The starting design was a small binder of two helices joined by a loop, modelled against cinnamyl-alcohol dehydrogenase from flowering plants. Every structure and every effect on binding described here was predicted by computer, and none was measured.

Target sequence: MKQHNMMEVPGKKLGVVGLGGLGHIAVKFGKAFGLHVTVISTSPSKEREAREVLGADNFLLSTNSEHMKEGIRTLDYIIDTVSANHSLGPMLMLLKVRGILTIVGAPEKPMELPSFPLIFGNRTVSGSIIGGMKETQEMMDIAGSITSLATSSW

Starting binder sequence: SAEERARRAFRKFPKLFREELRKAKKKAKKNDKESKRKLIQLFALFRAMFRILLRLIREMIEEE

The binder's first helix laid Phe13 and Leu16 against the target's Phe29. Its second helix set Leu45, Phe46, Met49, Ile52, Leu53 and Leu56 along a largely hydrophobic surface that included the target's Leu22, Phe29, Phe33 and Ile79. The binder's Ala44 hydrogen-bonded through its backbone to the target's Ser128, and its Arg47 formed a salt bridge with the target's Glu135.

## Round 1: L45I

We began with L45I, in the second helix, where leucine rested against the target's Leu22, Ile25 and Ala26. Computed binding went down, and the starting sequence remained the working design. Isoleucine kept Leu22 and reached Val104, but lost Ile25 and Ala26. The two side chains are equally large, so branching closer to the backbone probably gave a poorer fit.

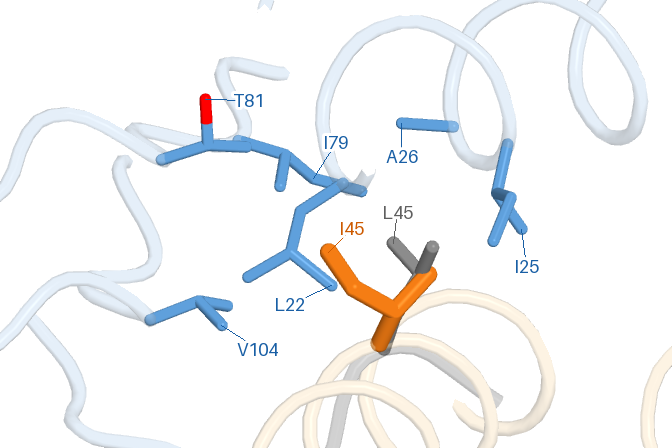
L45I beside the target's Leu22, Ile25, Ala26 and Val104, with the old side chain in gray, the new one in orange and target residues in blue. Here and below, any dashes link polar atoms that lie close in one sampled model; some don't hold up in repeat predictions, and the text doesn't count them.

## Round 2: F43Y

F43Y added a hydroxyl to a second-helix ring that lay on the target's Ile130. The variant scored level with the working design and was set aside. Tyrosine only grazed Ile130 and Met139, and the binder's Phe50 lost touch with Met139. Close packing by this ring may matter little.

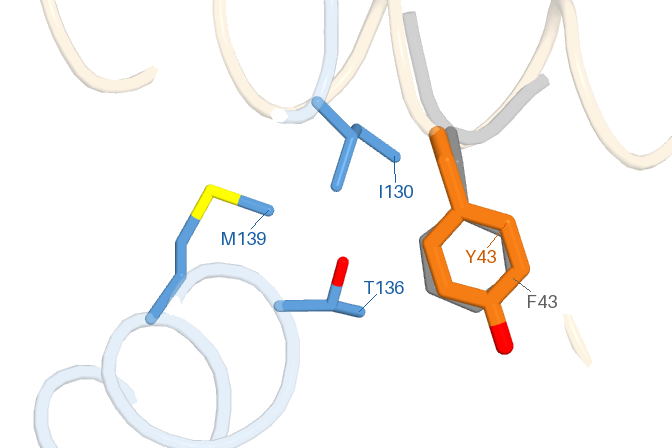
F43Y near the target's Ile130, Thr136 and Met139.

## Round 3: L45F

L45F put an aromatic ring in place of the leucine that met the target's Leu22, Ile25 and Ala26. It scored below the working design, so leucine stayed. Phenylalanine kept those neighbours and added Phe29, which shows that extra contact need not help. Taken with isoleucine, this suggests a site that prefers leucine's particular shape.

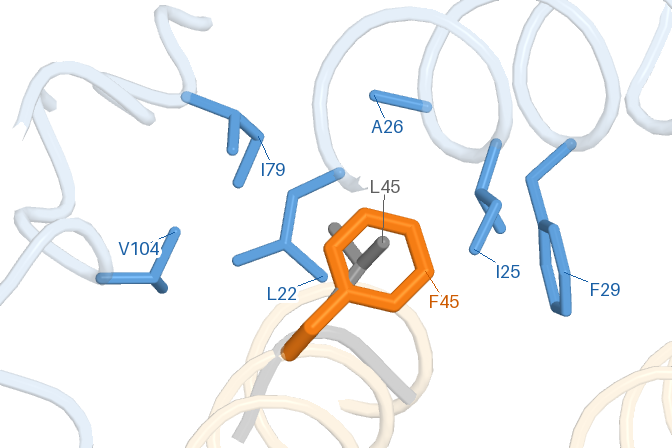
L45F among the target's Leu22, Ile25, Ala26 and Phe29.

## Round 4: E59V

Late in the second helix, E59V replaced a glutamate that brushed the target's Lys12. Computed binding held steady, and the change was dropped. Valine leaned on Lys12, while the binder's Arg7, Phe10 and Pro14 gained contacts elsewhere. Nonpolar packing may simply have made up for a lost attraction between charges.

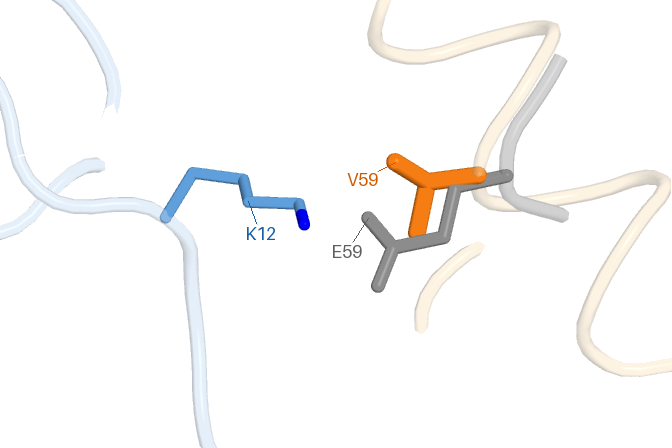
E59V next to the target's Lys12.

## Round 5: Q41E

Q41E placed a negative charge in the second helix, where glutamine lay against the target's Leu22. The variant scored about the same, and glutamine was retained. Glutamate, which has nearly the same shape, met Leu22 too, and the site seemed indifferent to its charge.

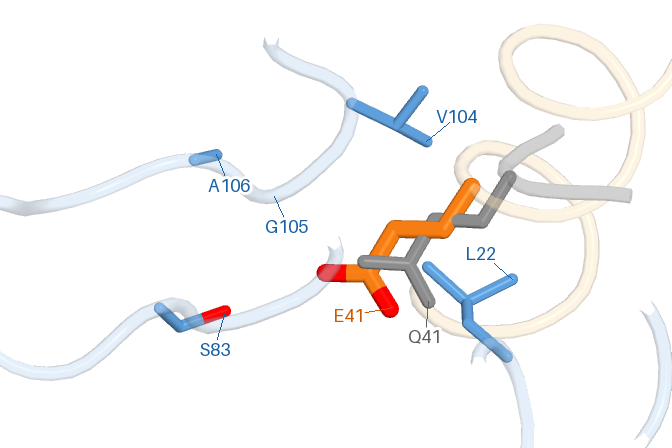
Q41E with the target's Leu22, Ser83 and Val104.

## Round 6: E20W

In the first helix, E20W exchanged a glutamate resting on the target's Ile25 for tryptophan. Computed binding fell, and the change was discarded.

The large ring found no lasting partner on the target. Nearby binder residues adjusted, with Leu16 and Glu19 engaging the target's Lys28 and Lys23 moving onto Ile25, while Phe43 lost the target's Ile130. A plausible reading is that glutamate suited this spot near a positive charge, whereas tryptophan added bulk with nowhere to settle.

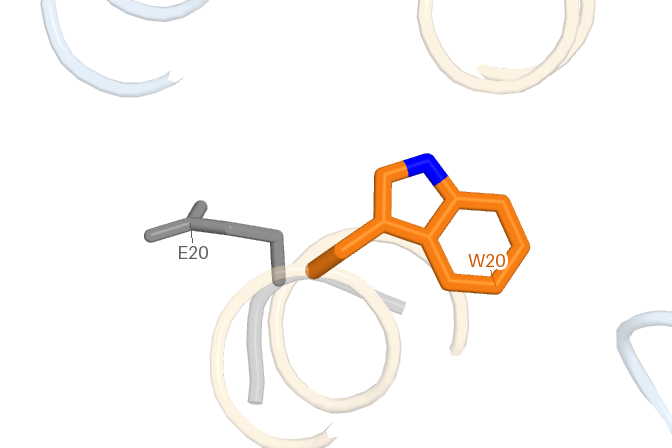
E20W with the old binder laid onto the new pose and no target residue close enough to be drawn.

## Round 7: L16E

L16E introduced an acid into the first helix, where leucine touched the target's Phe29. This version scored below the working design and went no further. Glutamate still lay against Phe29, and the binder's Lys12 lost the target's Ala32. Holding a charge against an aromatic face likely cost it favorable contact with water, a price leucine did not pay.

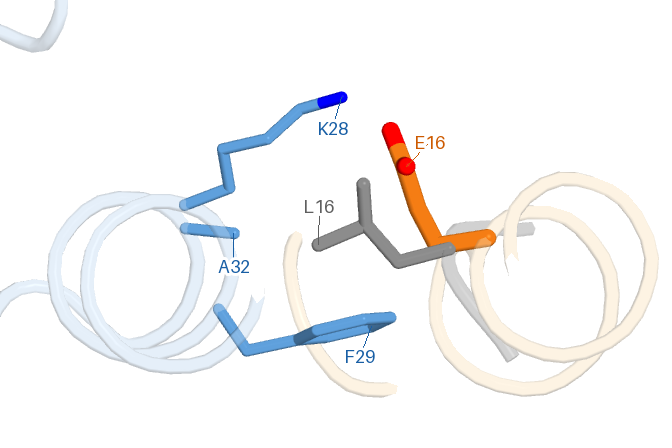
L16E beside the target's Lys28, Phe29 and Ala32.

## Round 8: L39F

L39F enlarged a second-helix residue that had no stable contact with the target. Computed binding went up, and this became the working design. Phenylalanine made no stable contact either, and the binder's Met49 lost the target's Ile79, so the contacts do not explain the gain. An effect on packing within the binder is possible, but that is only a guess.

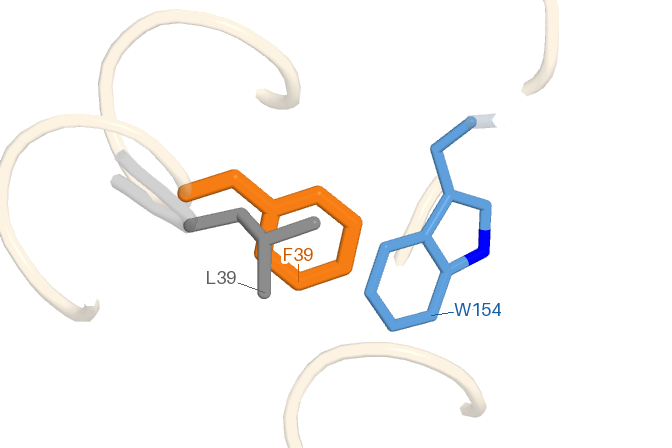
L39F with the target's Trp154.

## Round 9: R55M

R55M removed the charge from a second-helix residue lying on the target's Tyr77 and Ile100. It scored on a par with the working design, which kept its arginine. Methionine held both contacts, suggesting that arginine's hydrocarbon stem had done the touching. Elsewhere, the binder's Gln41 gained a hydrogen bond to the target's Ser83, its Met49 regained Ile79 and its Leu53 lost Phe33.

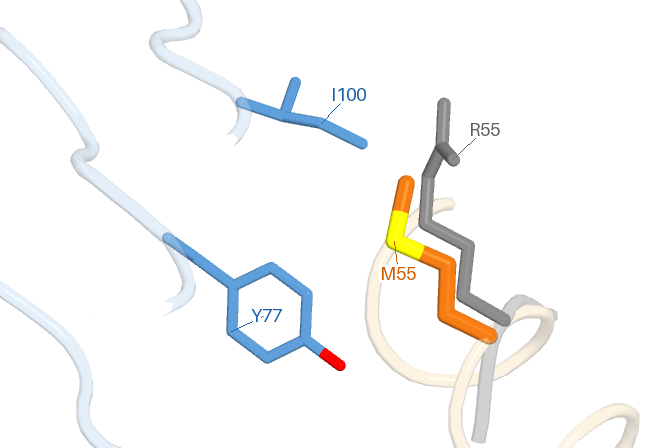
R55M against the target's Tyr77 and Ile100.

## Round 10: P14R

P14R replaced a proline in the first helix that sat against the target's Ala143. The variant scored above the working design and took its place, carrying Phe39 along.

Arginine lay on the target's Met140. The binder's Leu16 gained the target's Lys28 and its Met49 recovered Ile79, while its Ala9, Phe13 and Arg51 gave up contacts with Phe33, Ala143 and Ser126, respectively. Proline lacks the backbone hydrogen that a helix uses for bonding, so removing it may have let the helix settle better. Arginine's long reach may also have helped, and this round could not separate the two ideas.

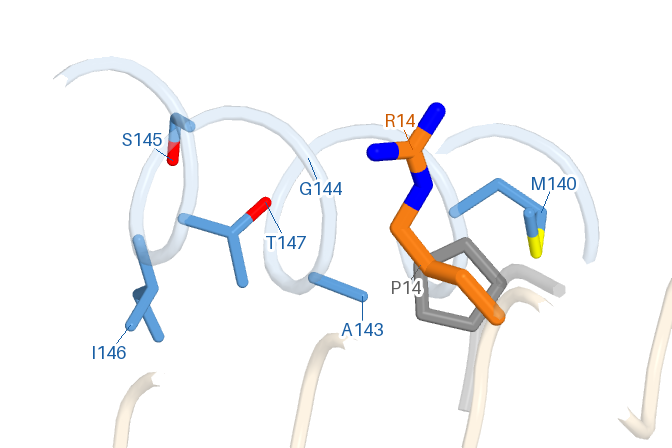
P14R near the target's Met140, Ala143 and Thr147.

## Round 11: K30P

K30P put proline into the connecting loop, at a lysine with no lasting hold on the target. Computed binding was essentially unchanged, and lysine stayed. Proline also remained clear of the target, and the loop presumably had room for its constrained backbone.

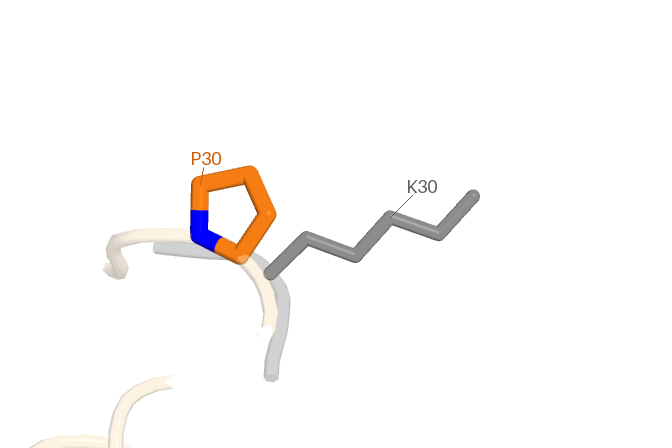
K30P, with no target residue near enough to be shown.

## Round 12: Q41L

Q41L replaced the glutamine that by now both touched the target's Leu22 and hydrogen-bonded to Ser83. The variant scored roughly level and was not adopted. Leucine kept Leu22 but could not make the hydrogen bond. Since glutamine, glutamate and leucine all met Leu22 and fared alike, polarity seemed to matter little here.

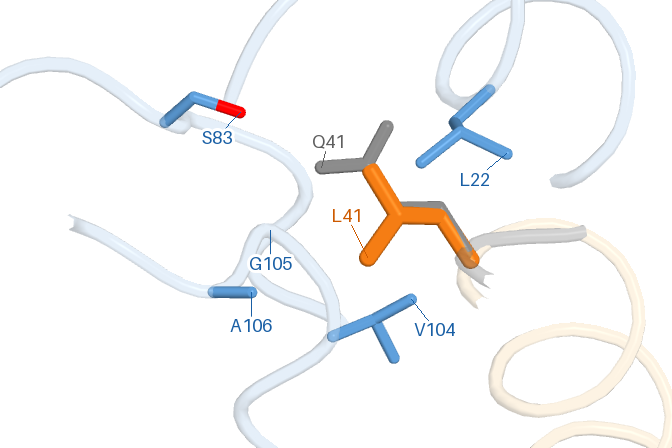
Q41L with the target's Leu22, Ser83 and Val104.

## Round 13: R55L

R55L shortened the arginine that was resting on the target's Ile100. Computed binding hardly moved, and the working design stood. Leucine only skimmed Tyr77 and Ile100, while the binder's Arg7, Phe43 and Arg51 picked up contacts elsewhere. As with methionine, the charge appeared dispensable, and even close packing may not have been essential.

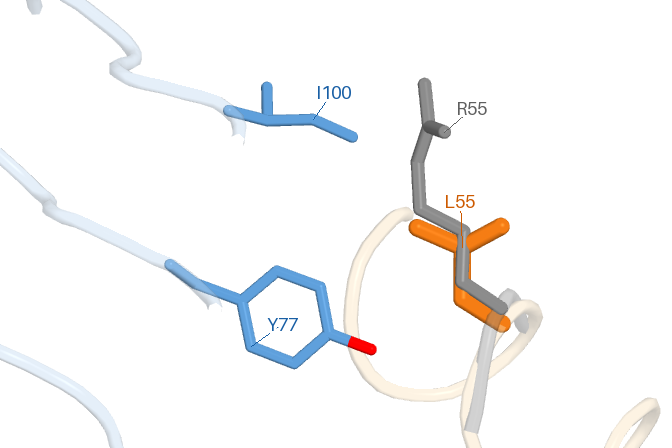
R55L near the target's Tyr77 and Ile100.

## Round 14: E63N

Near the binder's C-terminus, E63N altered a glutamate in faint contact with the target's Val9. The result scored about even, so glutamate remained. Asparagine had no regular partner on the target, and the lost contact had probably contributed little.

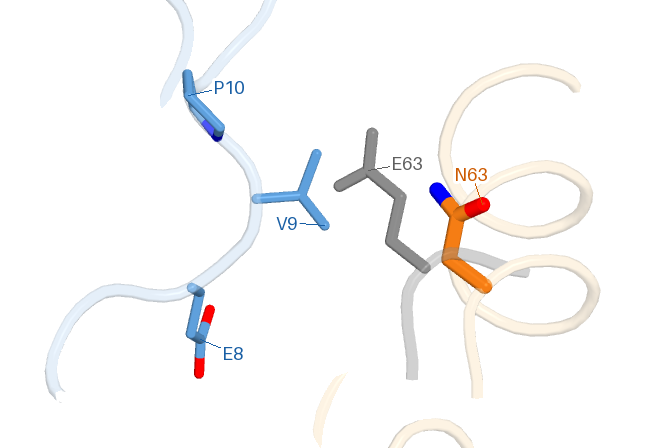
E63N near the target's Glu8, Val9 and Pro10.

## Round 15: A48P

A48P placed proline midway along the second helix, where alanine lightly touched the target's Ile79, Thr102, Val104 and Ser128. Computed binding went down sharply, and the change was rejected.

Proline pressed against those same residues and the binder shifted its pose, with Phe43 reaching the target's Met133 and Phe50 reaching Ala143. The ring probably crowded a tight space and distorted the helix that carried most of the interface.

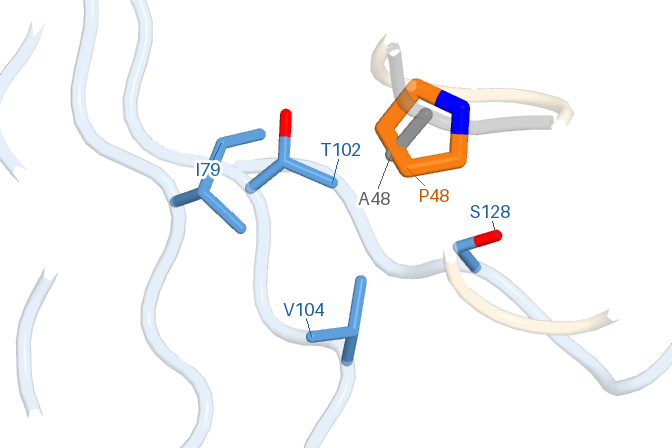
A48P against the target's Ile79, Thr102, Val104 and Ser128.

## Round 16: R7E

R7E reversed a charge early in the first helix, at an arginine that had no consistent target contact in the working design. Computed binding stayed about where it was, and arginine was kept. Glutamate found no consistent partner either, as might be expected outside the main interface.

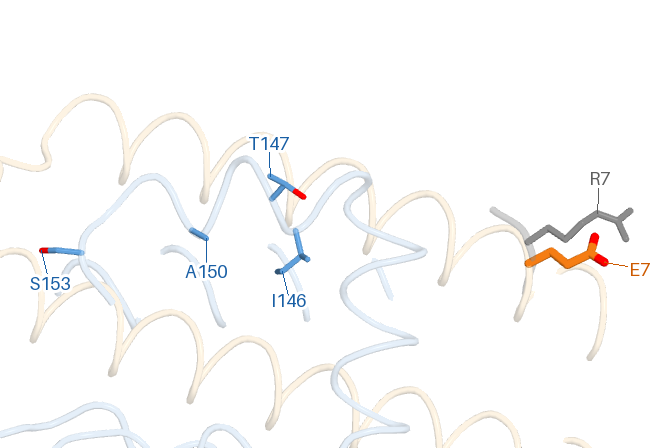
R7E near the target's Ile146, Thr147, Ala150 and Ser153.

## What the target wants

The best design combined L39F and P14R. It scored above the start, and its interface was predicted with confidence.

Final binder sequence: SAEERARRAFRKFRKLFREELRKAKKKAKKNDKESKRKFIQLFALFRAMFRILLRLIREMIEEE

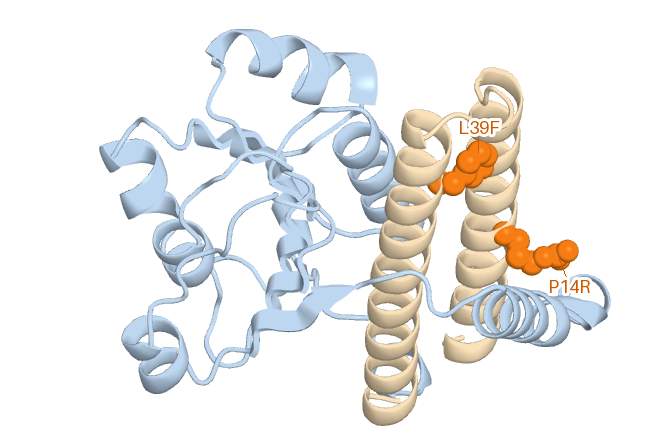
The final complex, with the target in pale blue, the binder in pale orange and the side chains changed by P14R and L39F as orange spheres.

The predictions favor well-fitted nonpolar side chains over the target's hydrophobic surface. The binder's position 45 preferred leucine to isoleucine or phenylalanine against the target's Leu22, Ile25 and Ala26, and position 16 preferred leucine to an acid against Phe29. The binder's Phe13, Phe46, Met49, Phe50, Ile52, Leu53 and Leu56 completed this face, though their importance is inferred from contacts alone.

Around that core, the final model paired opposite charges: the binder's Glu20 with the target's Lys28, its Arg47 and Arg51 with Glu135, and its Glu59 with Lys12. Valine had served equally well at 59, and positions 7, 30, 41, 43, 55 and 63 also tolerated the substitutions tried.

The predictions also favor arginine over proline at binder position 14, small alanine over proline at 48 and, for unclear reasons, phenylalanine at 39. They argue against tryptophan at 20, a negative charge against the target's Phe29 and, most strongly, proline where the second helix runs close to the target's strands.